# A minibinder against a Polaromonas steroid delta-isomerase

The binder covers a helix of steroid delta-isomerase from a Polaromonas bacterium, together with a neighboring strand and loop. On this surface, alanines and prolines lie among arginines and glutamates. All structures and outcomes here are computed, and none has been tested by experiment.

Target sequence: MPTFTSSEVVVQRQLDAYNAKNLNAWLATYADNAKQFELGGALLAQGHEAIRARTAPRFAEPNLQAILLKRVVMGNVVVDHEDVIRTFPEGPGRVELVCVYVVEEGKIQSASFSIGPQVLTPPG

Starting binder, 78 residues: SRAEYHRELALALAKTVGLNPDPELAALVRRYVRSKMKEMGESPEAFAIFDRLADEGVDSLTDDEIATIANLYHKLQR

Backbone model:
């Protein structure tokens, strides 16, 4: 049987592509019919077309950077705790994020997100 | 300034929905954003502003219209 890329390697590849703002490389880590969810909640997007369309404007944002704070790997499940640098209408800031990835056959099959409150950088 | 941040966000959206090196992606993103705007119950005025952003770019908008786009972009986040 062919050996698939480990779950952690796939998720790290996804994060590296995100930080490089390389949409094609980022999307390639997702399975063709992958799903994105709010953690414990609604479906956000399904399939490459919807996932690409949802993510593309984010990659055009200035100052985008996802900083990995902690990772837990258990088999085909990877949980990333991140601090994401963003630009908000009120100004620059950060948001904490927990991402739960399920990897199968070397691709992210599902990604579930829990998004914390935005924290604005103080002026000056 | 707040206006500068609004413009930065409007530019980010404009780069993905306007005519650019990847018109297939631009069309896909435009359809996606309009679908979300419909789900959110956005006003006819917001749709017109977004369409003008997509067709003519950020320089076609007033500061108030740019603020509208910046806030729309924020609402489209997860």
């Amino acid at each position: 049987m062919p050996t698939f890329t480990s779950s952690e390697v796939v998720v790290q590849r996804q994060l590296d592509a995100y930080n490089a703002k390389n949409l094609n490389a980022w999307l390639a880590t997702y399975a063709d019919n992958a799903k994105q969810f709010e953690l414990g909640g609604a479906l956000l997007a399904q399939g490459h077309e919807a996932i690409r369309a949802r993510t593309a404007p984010r990659f055009a944002e200035p100052n985008l950077q996802a900083i990995l704070l902690k990772r837990v790997v258990m088999g085909n499940v990877v949980v990333d705790h991140e601090d994401v640098i963003r630009t908000f209408p009120e100004g620059p800031g950060r948001v904490e994020l927990v991402c739960v990835y399920v990897v199968e056959e070397g691709k992210i099959q599902s990604a579930s997100f829990s998004i914390g409150p935005q924290v604005l950088t103080p002026p000056g | 300034s707040r206006a500068e941040y609004h413009r930065e966000l409007a530019l980010a959206l404009a780069k993905t929905v306007g005519l650019n090196p990847d018109p297939e992606l631009a069309a896909l993103v435009r359809r996606y954003v309009r679908s979300k705007m419909k789900e959110m119950g956005e006003s006819p005025e917001a749709f017109a502003i977004f369409d003008r952003l997509a067709d003519e770019g950020v320089d076609s908008l007033t500061d108030d219209e740019i603020a509208t786009i910046a806030n729309l972009y924020h609402k489209l986040q997860r």

Each mutant is built on the reference, the best design so far, and compared with it. Replacements are always in the binder.

## Arg2His and Glu8Gln

On this prediction, Arg2His with Glu8Gln would make binding stronger. Both sit in helix 1. Arg2 only grazes the target's Pro89 and Glu90, whereas histidine rests against Glu90. Glutamine keeps the old contact with target Pro62 while removing a negative charge. Either change could be responsible, and both enter the reference.

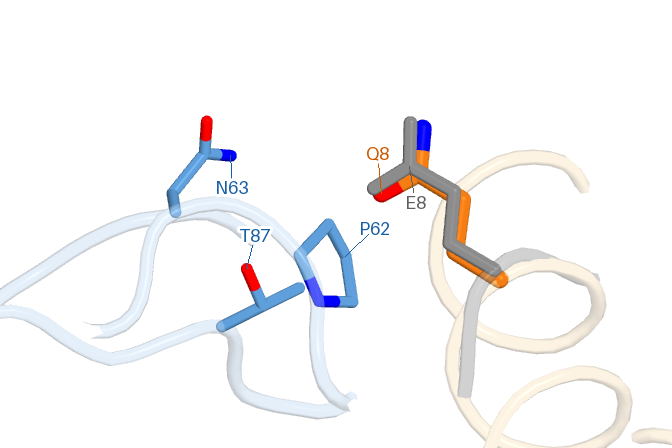
Glu8Gln beside target Pro62, Asn63 and Thr87, with the old side chain gray, the new one orange and target residues blue. Throughout, dashed lines are the polar contacts of just the one model drawn; only those that persist from model to model count as bonds in the text.

## Val29Ile and Tyr73Phe

With Val29Ile and Tyr73Phe in place, the binder is predicted to fall far behind the reference, with no reliable placement on the target. Val29 in helix 2 and Tyr73 in helix 4 both touch target Pro57, and Tyr73 also meets Glu61. Isoleucine may crowd the proline, while phenylalanine lacks the hydroxyl that can hydrogen-bond to the glutamate.

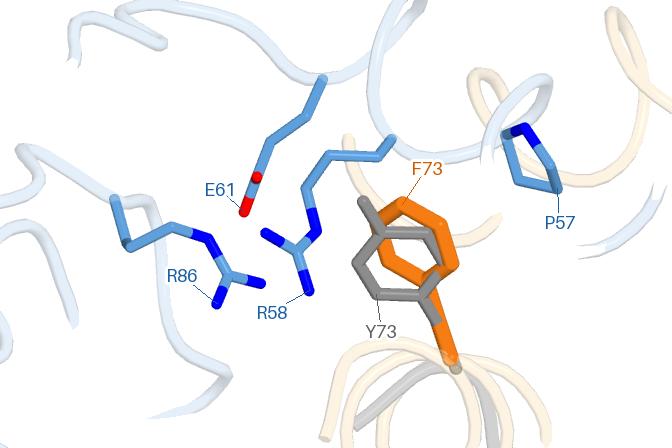
Tyr73Phe, overlaid on the earlier pose, near target Pro57, Arg58 and Glu61.

## His2Glu

In the His2Glu mutant, the modelled interaction is greatly weakened, and the binder's position becomes uncertain. His2 lies against target Glu90, so the replacement probably brings like charges together. His2 stays.

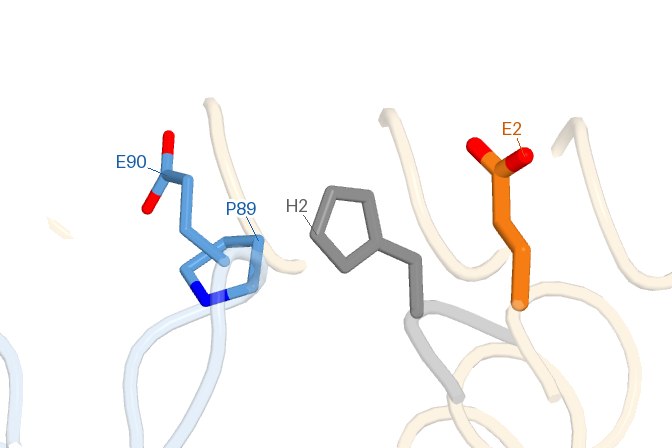
His2Glu beside target Pro89 and Glu90.

## Leu9Ile and Tyr73Glu

The predicted effect of Leu9Ile with Tyr73Glu is highly unfavorable for binding, and no dependable complex emerges. Leu9 in helix 1 covers target Thr87, Phe88 and Pro89, a fit that isoleucine's earlier branching could disturb. Glutamate at 73 removes the ring from target Pro57 and puts an acid near Glu61. Either could explain the loss.

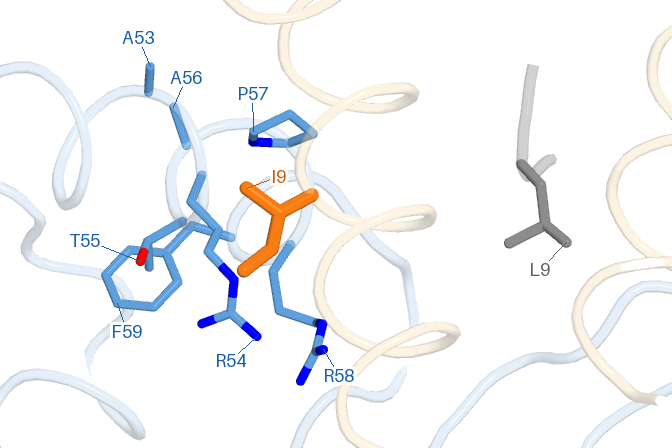
Leu9Ile, overlaid on the earlier pose, with target residues Ala53 through Phe59.

## Leu25Ile and Asn71Trp

Leu25Ile with Asn71Trp is expected to make binding weaker. In helix 2, Leu25 spans target Arg52 and Ala56, but isoleucine reaches only Arg52. In helix 4, Asn71 just brushes target Pro89, whereas tryptophan lies against Pro89 and Glu90. The lost alanine contact may outweigh that gain, though the tryptophan could carry its own cost. Neither is kept.

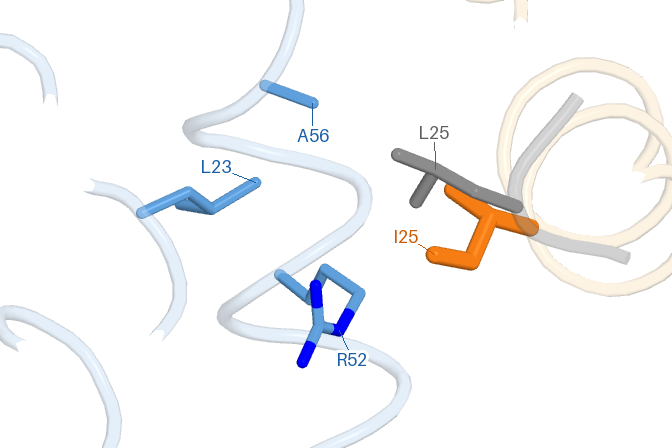
Leu25Ile near target Leu23, Arg52 and Ala56.

## Tyr32Gln

With Tyr32Gln, the binder performs far worse than the reference in the prediction and finds no convincing orientation. Tyr32 in helix 2 covers target Ala53 and Arg54. A flexible, polar glutamine is probably a poor substitute for a broad ring over an alanine methyl and an arginine's hydrocarbon stem.

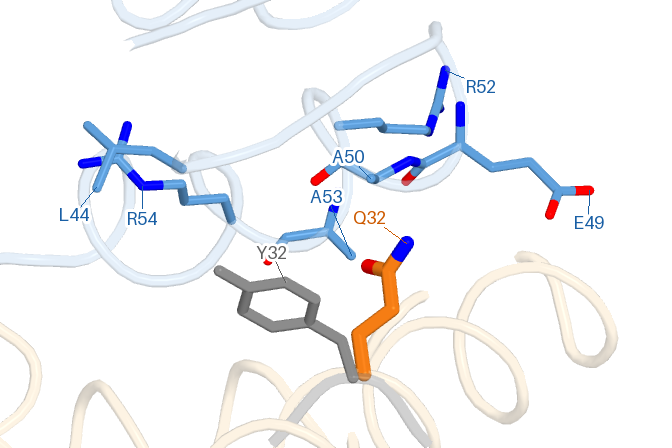
Tyr32Gln, overlaid on the earlier pose, near target Ala53 and Arg54.

## Val29Glu

In the Val29Glu mutant, the computed interaction is much weaker, with no trustworthy binding geometry. Valine offers target Pro57 a compact nonpolar surface. Glutamate would likely bury a charge against a ring that cannot compensate for it.

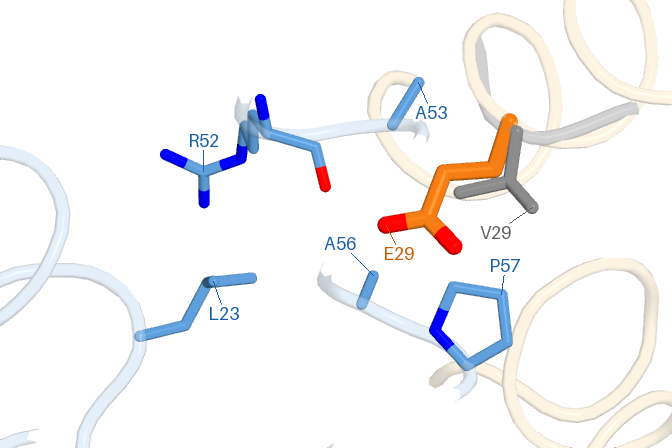
Val29Glu, overlaid on the earlier pose, near target Ala53, Ala56 and Pro57.

## Ala12Leu

Ala12Leu has a strongly unfavorable effect on predicted binding and leaves the docking unresolved. Ala12 in helix 1 meets target Ala60. Two alanines let backbones approach closely, and leucine's bulk may disturb that spacing.

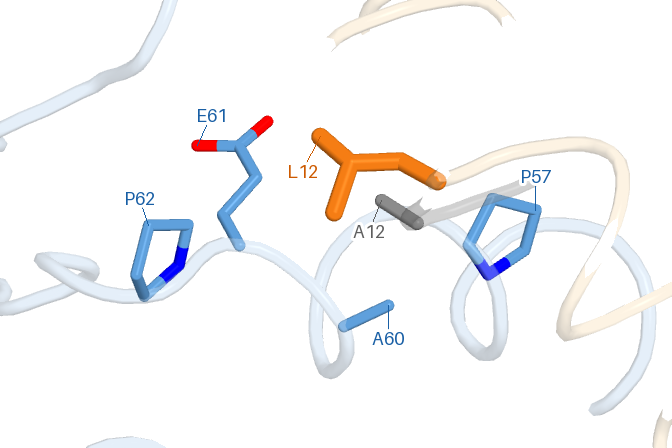
Ala12Leu near target Pro57, Ala60, Glu61 and Pro62.

## Gln77Met

By this prediction, Gln77Met would strengthen binding. Near the binder's C-terminus, Gln77 hydrogen-bonds to target Arg58 and leans on Arg58 and Arg86. Methionine lies against Pro57 and Arg58, while its backbone hydrogen-bonds to both arginines. The binder also gains hydrogen bonds from Tyr73 to the target's Pro57 backbone, and from its Arg78 backbone to target Arg58.

A flexible nonpolar side chain appears to suit this spot, with the main chain handling the polar contacts. Met77 joins the reference.

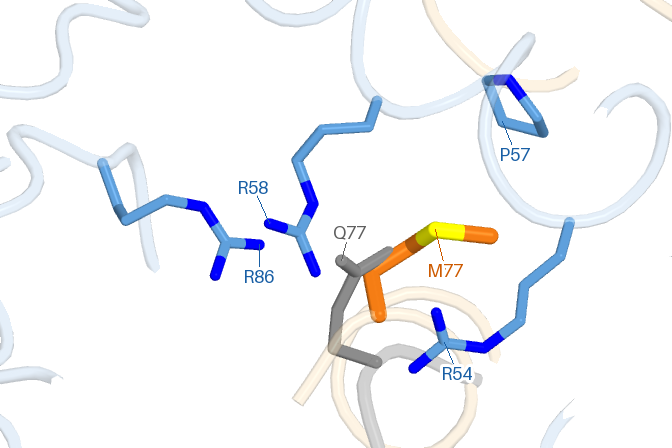
Gln77Met among target Arg54, Pro57, Arg58 and Arg86.

## His74Val and Met77Asn

Carrying His74Val and Met77Asn, the binder is predicted to trail the reference by a wide margin, and its placement is unreliable. His74 in helix 4 rests on target Phe88 and Pro89, which valine may be too short to reach. Asparagine, short and polar, is unlikely to reproduce methionine's contact with target Pro57. Their separate costs are unknown.

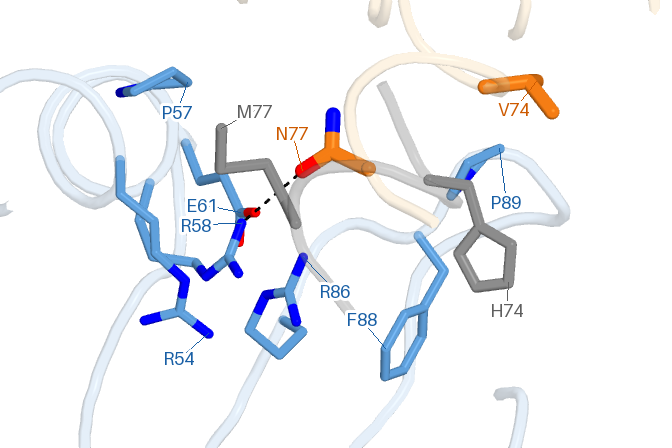
His74Val and Met77Asn near target Pro57, Arg58, Arg86, Phe88 and Pro89.

## Arg31His and Tyr73Phe

In the mutant with Arg31His and Tyr73Phe, the modelled interaction is severely weakened, and no clear bound arrangement appears. Arg31 in helix 2 has no lasting target contact, while Tyr73 hydrogen-bonds to target Glu61 and the Pro57 backbone. Every mutant lacking Tyr73 has fared badly, which suggests its hydroxyl matters, but each also carries another replacement.

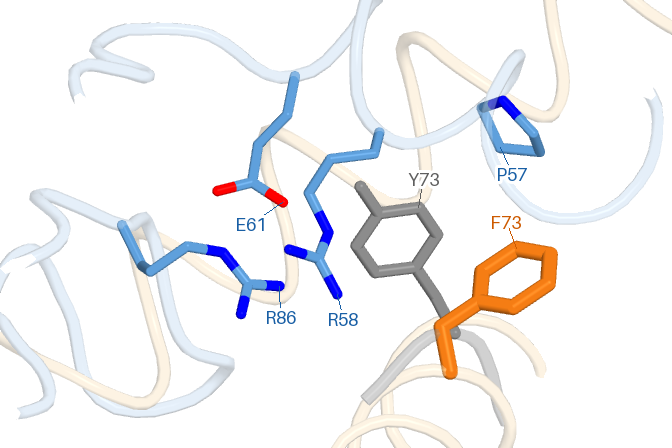
Tyr73Phe, overlaid on the earlier pose, beside target Pro57, Arg58, Glu61 and Arg86.

## Val58Ile and Asn71Tyr

The computed effect of Val58Ile with Asn71Tyr is favorable for binding. Binder position 58, in a loop, makes no persistent target contact with either side chain. Tyr71 turns asparagine's glancing touch into a firm contact with target Pro89 and adds a hydrogen bond to Glu90, which the earlier tryptophan did not make. Tyrosine is the likelier contributor, although it is not tested alone. Both are carried forward.

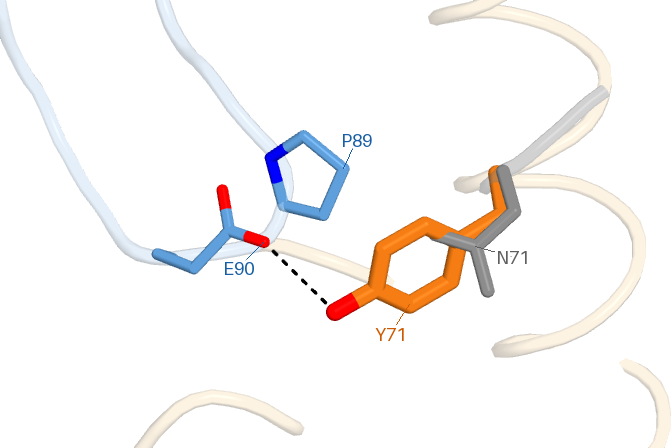
Asn71Tyr beside target Pro89 and Glu90.

## Ala12Leu and Tyr32Arg

Ala12Leu with Tyr32Arg is predicted to make binding far weaker. Leu12 touches target Glu61 as well as Ala60, but binder Gln8 loses target Pro62, consistent with helix 1 shifting. Arg32 keeps tyrosine's contacts with target Ala53 and Arg54 and hydrogen-bonds to the Leu44 backbone, yet it brings a positive charge close to Arg54. Crowding and repulsion may both contribute.

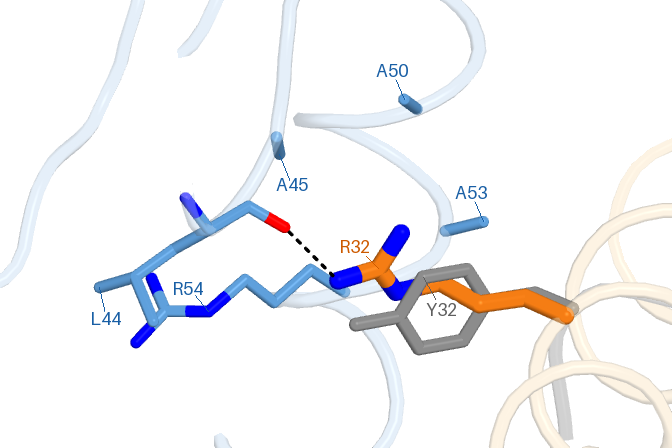
Tyr32Arg near target Leu44, Ala53 and Arg54.

## His2Glu and Met77Trp

With His2Glu and Met77Trp, the modelled binder greatly underperforms the reference and has no well-defined position. Tryptophan may be too bulky for methionine's place against target Pro57 and Arg58. However, glutamate near target Glu90 was very damaging alone, so this mutant says little about the tryptophan.

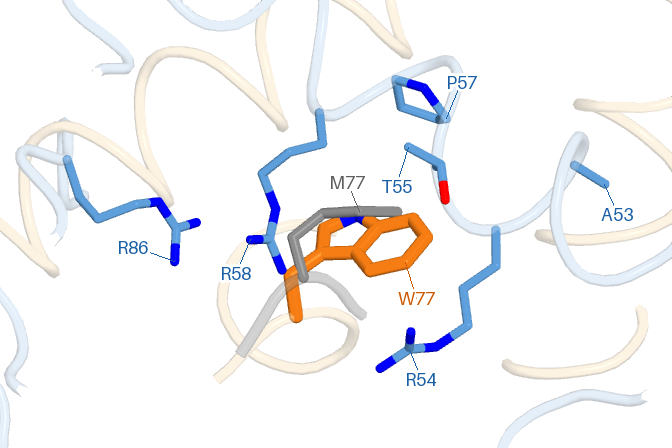
Met77Trp, overlaid on the earlier pose, near target Pro57, Arg58 and Arg86.

## Asp22Gly

In the Asp22Gly mutant, the predicted interaction is weakened. Asp22, in the loop before helix 2, forms a salt bridge with target Arg52, while glycine holds no contact. Losing the charge pair is the simplest explanation, and a looser loop may add to it. Asp22 is retained.

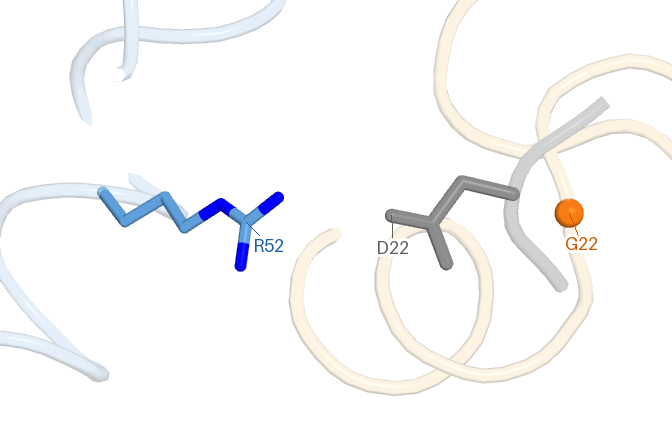
Asp22Gly beside target Arg52.

## Leu13Val and Leu28Phe

The expected effect of Leu13Val with Leu28Phe is very unfavorable for binding. Leu13 in helix 1 reaches target Pro57, and the shorter valine does not. Phe28 in helix 2 adds target Ala50 to leucine's contacts with Glu49 and Ala53.

Elsewhere, binder Leu9 picks up target Glu61, and Tyr32 hydrogen-bonds to the target's Leu44 backbone. However, binder Leu25 loses target Ala56, and Met77 loses both its Pro57 contact and its backbone bond to Arg86. The binder seems to shift away from the proline, and either replacement could drive that.

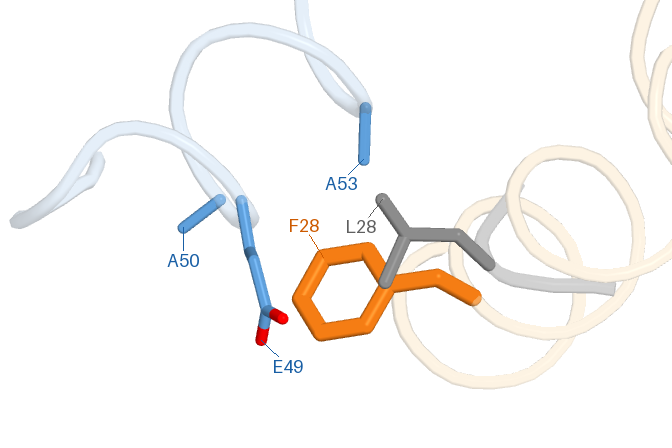
Leu28Phe against target Glu49, Ala50 and Ala53.

## The final design

The best design is the reference established by Val58Ile and Asn71Tyr, which also carries Arg2His, Glu8Gln and Gln77Met. It is predicted to bind far better than the starting binder, and its interface is modelled with confidence.

Final sequence: SHAEYHRQLALALAKTVGLNPDPELAALVRRYVRSKMKEMGESPEAFAIFDRLADEGIDSLTDDEIATIAYLYHKLMR

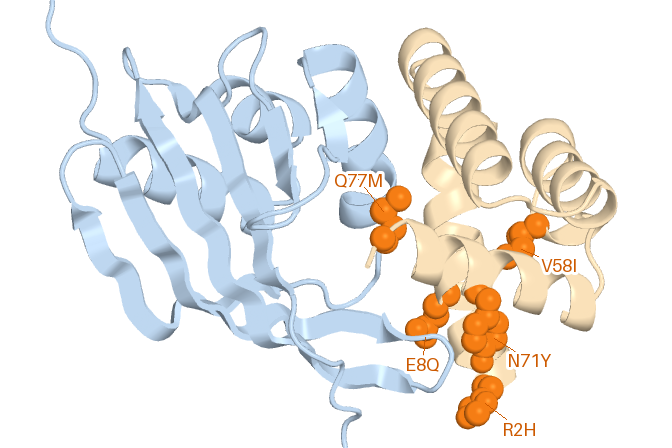
The final complex, with the target pale blue, the binder pale orange and side chains that differ from the start as orange spheres.

## What this target wants from a binder

The predictions favor a close nonpolar fit around target Pro57, supplied by binder Leu13, Thr16, Val29, Tyr73 and Met77, with Tyr73 also hydrogen-bonding to target Glu61. Along the same target helix, they favor a small residue at binder position 12 opposite Ala60, an aromatic ring at 32 over Ala53 and Arg54, and an acid at 22 to pair with Arg52.

Around target Phe88, Pro89 and Glu90, the preferred design uses Leu9 and the rings of His2, Tyr71 and His74, with Tyr71 donating a hydrogen bond to the glutamate. Support for these, and for Leu13, Leu25 and Tyr73, comes largely from paired replacements, so their individual roles are less certain.

The clearest things to avoid, on these predictions, are glutamate at binder position 2 or 29, extra bulk at 12, and losing the ring at 32 or the acid at 22. An added contact offers little if the same mutant loosens the fit against the target's helix.